The target was acetolactate synthase from Edaphobacter, or possibly one domain of it.

Target sequence: MVWTYRITAVARPRLVMRLAQVYDQHLLEIDRMSIVRERDVTAVRIEVQCDEYLAHRIHAKLYRLTDIAHVELSNAQEGIVSEGDIPSPNAPSQFDPMTPQP

The binder was a nanobody, numbered here sequentially along its chain rather than by an antibody scheme.

Starting sequence: QVQLVESGGGLVQAGGSLRLSCAVSGRTFSSYAMGWFRQAPGKEREFVAGISASDGSTYVADSAKGRFTISRDNAKNSVYLQMDSLKPEDTALYYCAANRGALLIFLRNPMFIDYWGQGTQVTVSS

A model of the two together, with the target as the first chain:
């Protein structure tokens, strides 16, 4: 089953490497990775193939990474099945850089 | 499978108004960031406006700022683009677009768009 992760995070060196390492530790190959950087936030879309149990475990691990502000897990049939915001003084909560900013 | 069907296009005189509608099939419309793109003949498809699923925040491209308003009605699974003070340069094929995520940032690049409508033509005469 194809799972899509949509991640927003504070733009930091090694963020992409830390994200990829989560999948590598579970012996998953990333089928697609797309990155958009806006100001001090990085948005990443990752697609992998795995079972639902493993997809939720990876989501939980991503959710707990440093500098992660938002993680959405979805598949094509059901849409968003898991999401979470991380309360952090340095990470934006529900940050969306396309939203008008002062 | 999700389908997007646009309506409301047509011919209008400069300075006039149109309201575009996009009906979205599927049970998860309320979780999708939704947007409008347009493509004039000989030009690339460009972002016009988007609306977040997370908090309903909107963003309108500079070329349409102050003239176009995007809104959504989750009860009707629909997205709308109110276009006021239309100019001949607004003439284009207008596409509804959806991203399976809630945030506007994933609408900025067409490569993040998961679903496209077939488009509705807007023609503004001088």
């Amino acid at each position: 089953m194809v799972w899509t992760y949509r991640i927003t995070a504070v733009a930091r060196p090694r963020l992409v490497m830390r994200l990829a390492q989560v999948y590598d530790q579970h012996l998953l190959e990333i089928d697609r990775m797309s990155i958009v950087r806006e100001r001090d936030v990085t948005a990443v879309r990752i697609e992998v193939q795995c079972d639902e149990y493993l997809a939720h475990r990876i989501h939980a691990k991503l959710y707990r990474l440093t500098d992660i502000a938002h993680v959405e897990l979805s598949n094509a049939q059901e849409g968003i099945v898991s999401e979470g915001d991380i309360p952090s003084p340095n990470a934006p909560s529900q940050f969306d850089p396309m939203t008008p900013q002062p | 499978q999700v389908q997007l069907v646009e309506s409301g296009g047509g011919l209008v005189q400069a300075g006039g108004s149109l309201r575009l509608s996009c009906a979205v099939s599927g049970r998860t419309f309320s979780s999708y960031a939704m947007g409008w793109f347009r493509q004039a003949p000989g030009k690339e498809r460009e972002f016009v406006a988007g609306i977040s699923a997370s908090d309903g925040s909107t963003y309108v491209a500079d070329s349409a700022k102050g003239r176009f308003t995007i809104s959504r009605d989750n009860a009707k699974n629909s997205v709308y683009l109110q276009m006021d003070s239309l100019k001949p340069e607004d003439t284009a094929l207008y596409y509804c677009a959806a991203n399976r995520g809630a945030l506007l940032i994933f609408l900025r690049n067409p490569m993040f768009i998961d679903y496209w409508g077939q488009g509705t033509q807007v023609t503004v005469s001088s």

The site lay mostly on the target's strands, including R6 to T8, S34 to E38, A43 to R45 and H70 to S74, along with a loop from D96 to T99. Every structure and outcome here was computed, and none was measured. The starting design, our first parent sequence, could not be placed on the target with confidence.

## Mutant 1

With Y to L at position 59, L to F at 103 and F to M at 106, predicted affinity sank below the parent sequence's. Neither design docked convincingly, so contacts could not explain why.

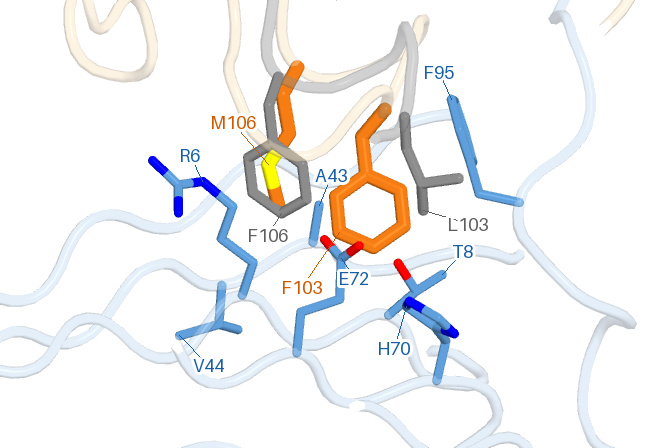
F106M and L103F near target R6, T8 and H70, with old side chains gray, new ones orange and target residues blue. Throughout, dashed lines are the polar contacts of just the one model drawn; the discussion ignores those that don't recur across predictions.

## Mutant 2

With R to W at position 100, F to E at 106 and D to T at 114, all in CDR3, predicted recognition of the target was poorer. Again there was no reliable pose to interpret.

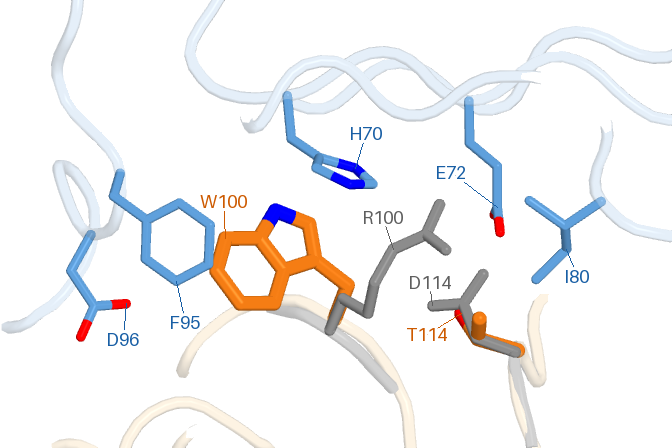
R100W and D114T near target H70, E72 and I80, with the old binder laid onto the new pose.

## Mutant 3

With A to V at position 102 in CDR3, the binder was expected to bind about as well as before. A slightly larger hydrophobic side chain left its placement uncertain.

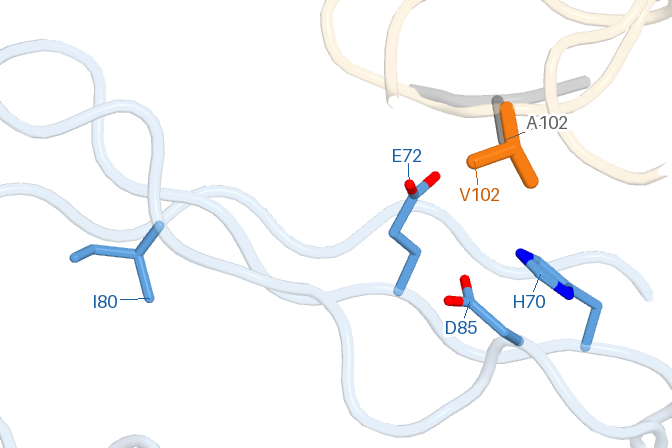
A102V near target H70, E72, I80 and D85.

## Mutant 4

Against the parent sequence, S to V at position 31 in CDR1 roughly tied on predicted affinity. Trading a hydroxyl for a nonpolar branch did not settle the pose, and the starting design remained the parent.

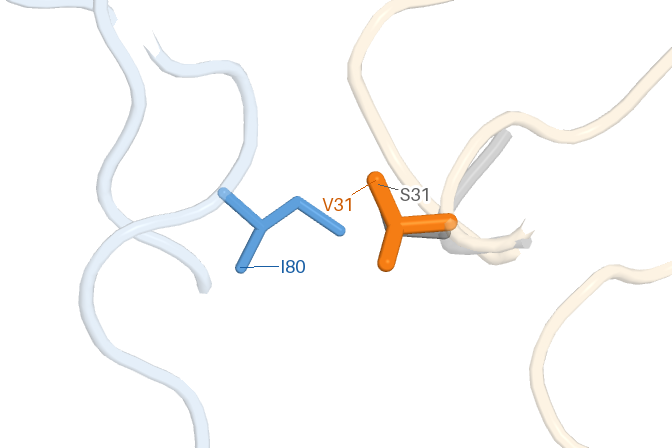
S31V near target I80.

## Mutant 5

The binder carrying R to L at position 100 showed a large gain in predicted affinity. A credible pose appeared, with L100 resting against target S74 and G79. Leucine probably suited this small, uncharged patch, and losing arginine may have relieved repulsion from target R6 nearby. This became the parent sequence.

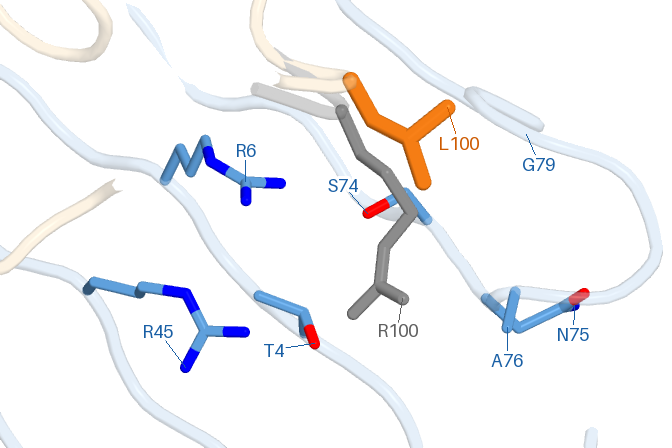
R100L near target R6, S74 and G79.

## Mutant 6

With Y to R at position 59 in CDR2, predicted affinity fell far below the parent's. The tyrosine had made no consistent target contact, yet with arginine the pose became unreliable. No lost contact at that position accounted for it.

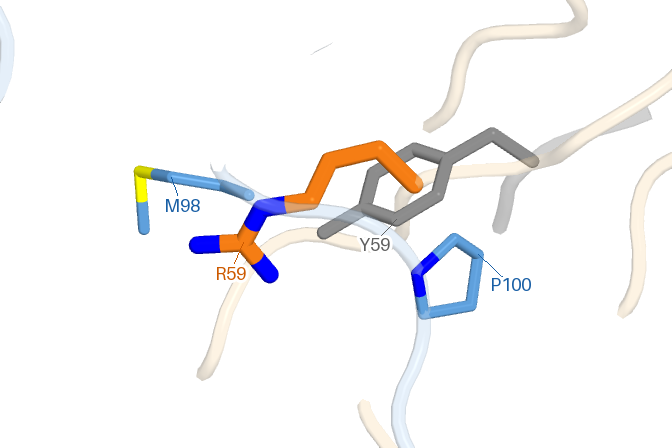
Y59R near target M98 and P100.

## Mutant 7

With L to P at position 103, modelled recognition was far poorer. Leucine had leaned on target H70, whereas proline left no dependable pose. Proline restricts the backbone and lacks an amide hydrogen, so it may have distorted this stretch of CDR3.

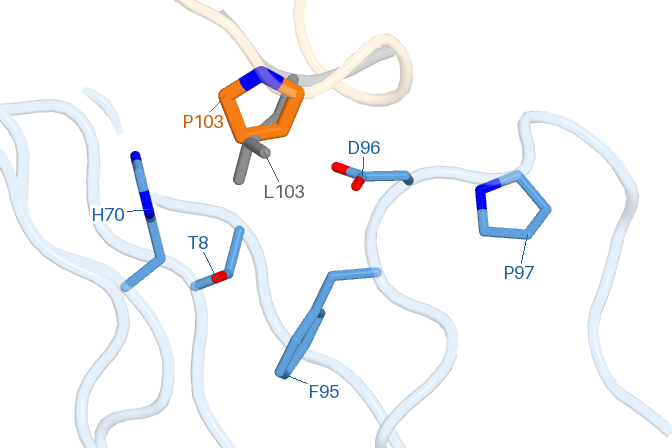
L103P near target T8, H70 and D96.

## Mutant 8

With N to Y at position 109 in CDR3, the binder was predicted to bind better. Asparagine had touched target V36. Tyrosine kept that contact and added a hydrogen bond to target E38, presumably because its ring could cover the valine while its hydroxyl reached the carboxylate. The backbone of binder F112 also gained a hydrogen bond to target R6. The mutation was carried forward.

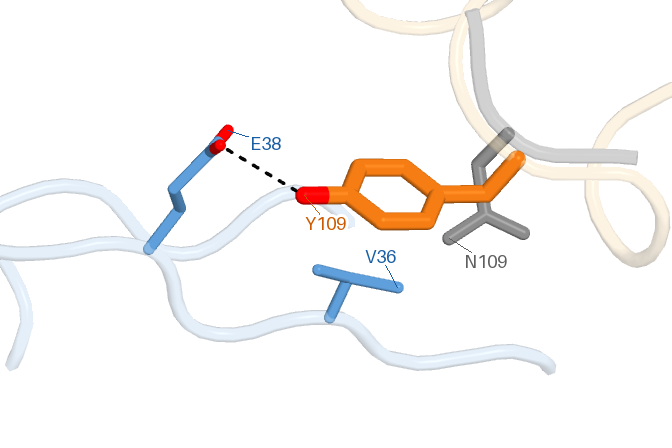
N109Y near target V36 and E38.

## Mutant 9

Against the parent sequence, G to A at position 101, A to V at 102 and L to K at 103 together won on predicted affinity. Glycine had only grazed target E72 and I80, while A101 met target R6. V102 kept the backbone hydrogen bond to target E72 and added packing against H70, E72 and E83. Leucine had by now only brushed the target, but K103 lay against H70, hydrogen-bonded to E72 through its backbone and formed a salt bridge with D85.

A lysine plausibly suited this acidic patch, though no single mutation could be credited. Binder F106 lost contact with target V44, but all three mutations were kept.

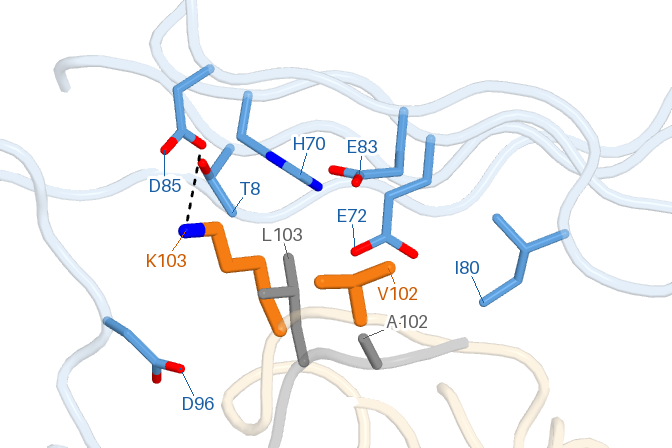
L103K and A102V near target H70, E72, E83 and D85.

## Mutant 10

The binder carrying D to E at position 114 showed a large loss of predicted affinity. Aspartate had formed salt bridges with target R6 and R45. Glutamate kept the charge, yet the pose was no longer trustworthy, suggesting that one extra methylene was enough to misplace the carboxylate.

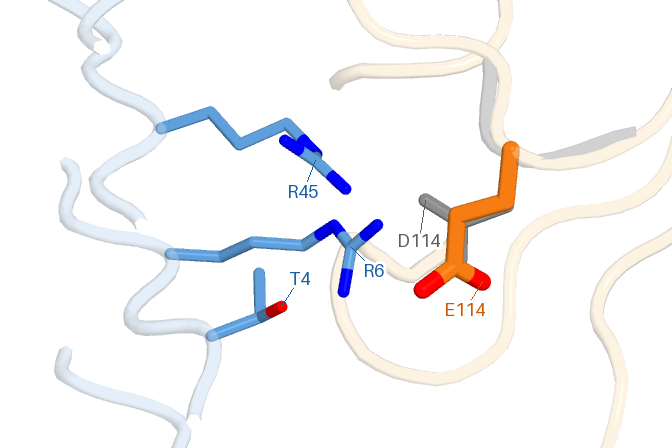
D114E near target R6 and R45, with the mutant laid onto the earlier design's pose.

## Mutant 11

With S to T at position 57, Y to H at 59 and Y to R at 109, predicted affinity dropped far below the parent's. Position 57 stayed clear of the target. Y59 had by this stage rested on target M98, and histidine kept that contact, adding a hydrogen bond to its backbone and packing against T99. R109 stayed on target V36 and exchanged the hydrogen bond to E38 for a salt bridge. Binder L100 lost target S74, but otherwise the contacts looked favorable and did little to explain so large a fall.

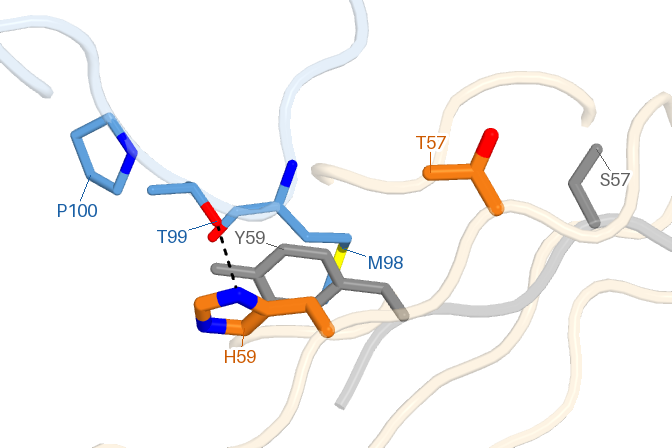
Y59H and S57T near target M98, T99 and P100.

## Mutant 12

With L to I at position 104, F to V at 106 and D to Y at 114, predicted recognition was far poorer, and the binder no longer docked convincingly. L104 had touched target M98 and made a backbone hydrogen bond to D96. F106 had covered target R6, I7, T8 and A43, and D114 had paired with the arginines. Shrinking the ring or removing the charge could each have been costly, but their effects could not be separated.

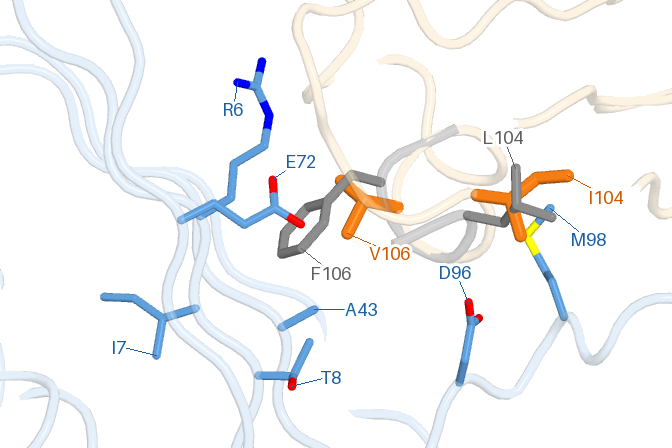
F106V and L104I near target R6, T8, A43 and M98, with the mutant laid onto the earlier design's pose.

## Mutant 13

With S to N at position 57 in CDR2, the binder was expected to bind about the same. Asparagine reached target P100, where serine had made no lasting contact, but that peripheral touch apparently added little. The parent sequence stayed.

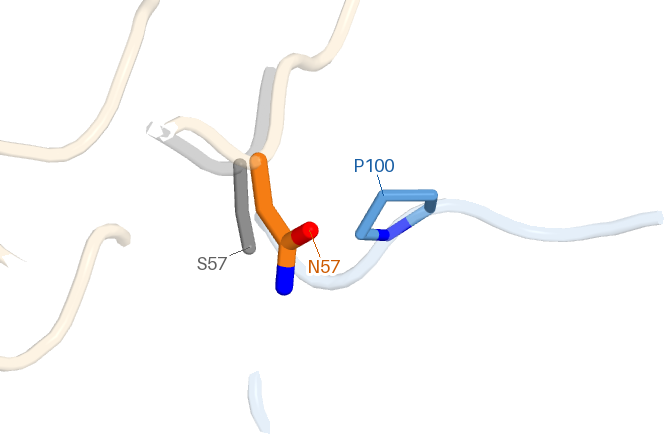
S57N near target P100.

## Mutant 14

Against the parent sequence, L to D at position 100, L to F at 107 and Y to S at 109 lost heavily on predicted affinity. D100 kept the backbone hydrogen bond to target R6 and the contact with G79, but lost S74. S109 scarcely reached target V36 and gave up the hydrogen bond to E38. Binder V102 and M111 also came away from target H70 and V36, respectively.

F107 sat more fully on target M98 than leucine had, and binder R27 picked up target E78. These gains were probably outweighed by the lost packing around positions 100 and 109.

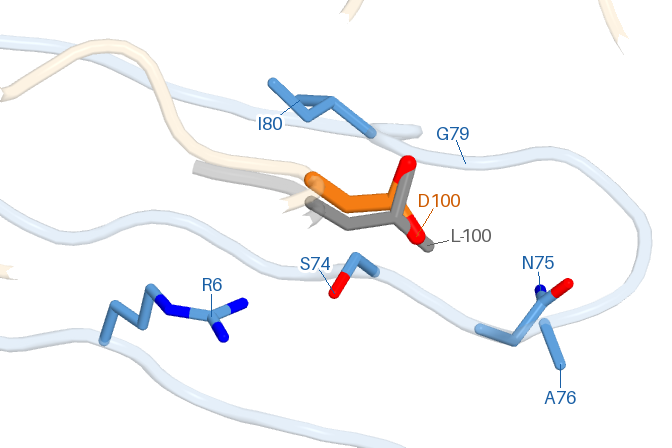
L100D near target R6, S74 and G79.

## Mutant 15

The binder carrying Y to I at position 59, N to D at 99 and L to F at 104 showed a gain in predicted affinity. I59 stayed on target M98. Asparagine had merely packed against target R6, whereas D99 formed a salt bridge with it. F104 lost the backbone hydrogen bond to target D96 and only skimmed M98. Elsewhere, binder F106 regained target V44, and V102 lost its packing against target E72.

The new charge pair was a plausible source of the gain, although it was never tested alone. All three mutations entered the parent sequence.

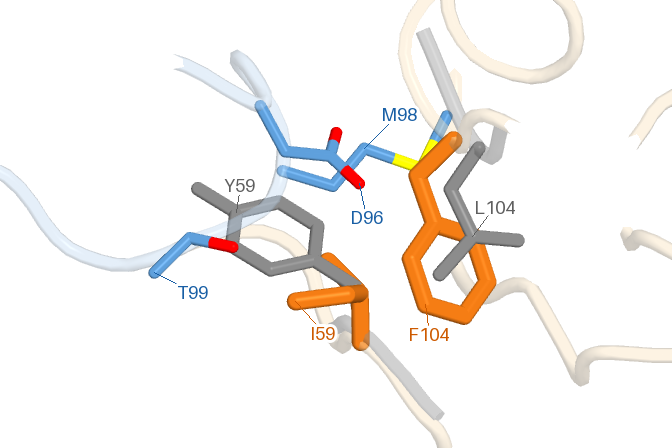
Y59I and L104F near target D96, M98 and T99.

## Mutant 16

With V to A at position 102, F to L at 104 and F to Y at 106, predicted affinity sank far below the parent's. A102 retained target E72 and E83 but lost H70, and L104 had no stable contact. Y106 hydrogen-bonded to target H70 and the backbone of R6 to T8, and now packed against H70 and E72 instead of A43 and V44. The pose shifted, and binder I105 moved from target A43 to T8. The hydroxyl may have drawn the ring from its hydrophobic seat, but the accompanying mutations left that uncertain.

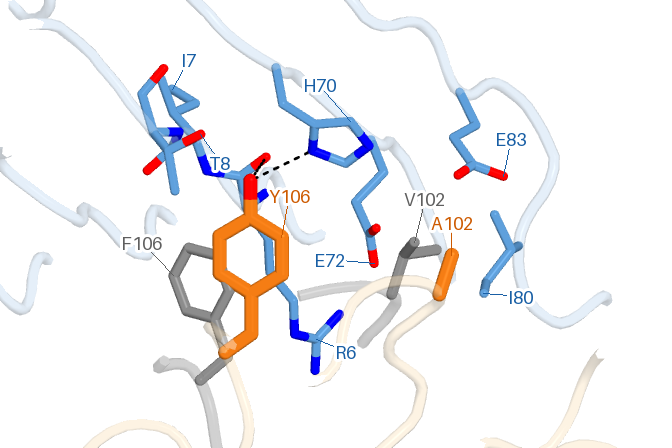
F106Y and V102A near target R6, T8, H70 and E72.

## What the target wanted

The best design was mutant 15, with a confidently modelled interface and far better predicted binding than the start. It carried Y59I, N99D, R100L, G101A, A102V, L103K, L104F and N109Y.

Final sequence: QVQLVESGGGLVQAGGSLRLSCAVSGRTFSSYAMGWFRQAPGKEREFVAGISASDGSTIVADSAKGRFTISRDNAKNSVYLQMDSLKPEDTALYYCAADLAVKFIFLRYPMFIDYWGQGTQVTVSS

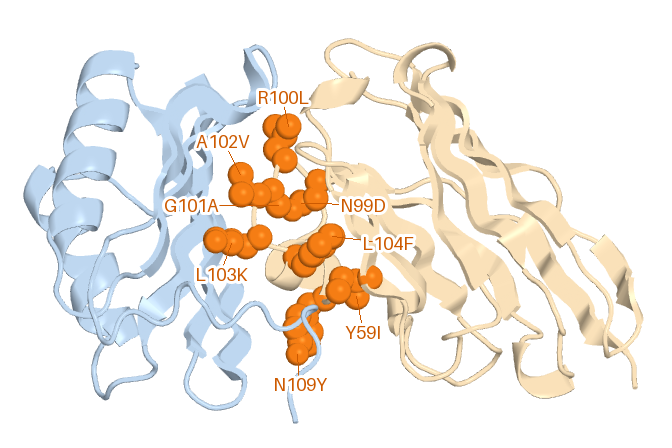
The final complex, with the target pale blue, the binder pale orange and side chains that differ from the start as orange spheres.

The predictions favored an interface carried by CDR3, with nonpolar packing across the target's strands. That meant leucine at binder position 100 against S74 and G79, valine at 102 against H70 and E83, and phenylalanine at 106 over R6 to T8, A43 and V44. Tyrosine at 109 served both V36 and E38. Binder I105, M111 and F112 extended the packing, while F47 and I59 met target M98.

They also favored well-placed charges: aspartate at 99 for target R6, aspartate at 114 for R6 and R45, lysine at 103 for D85, and arginine at 108 for E38. The clearest things to avoid were arginine at 59 or 100, proline at 103 and even glutamate at 114. Replacing F106 or Y109 also fared poorly, though only alongside other mutations. Extra hydrogen bonds and salt bridges did not by themselves guarantee better predicted binding.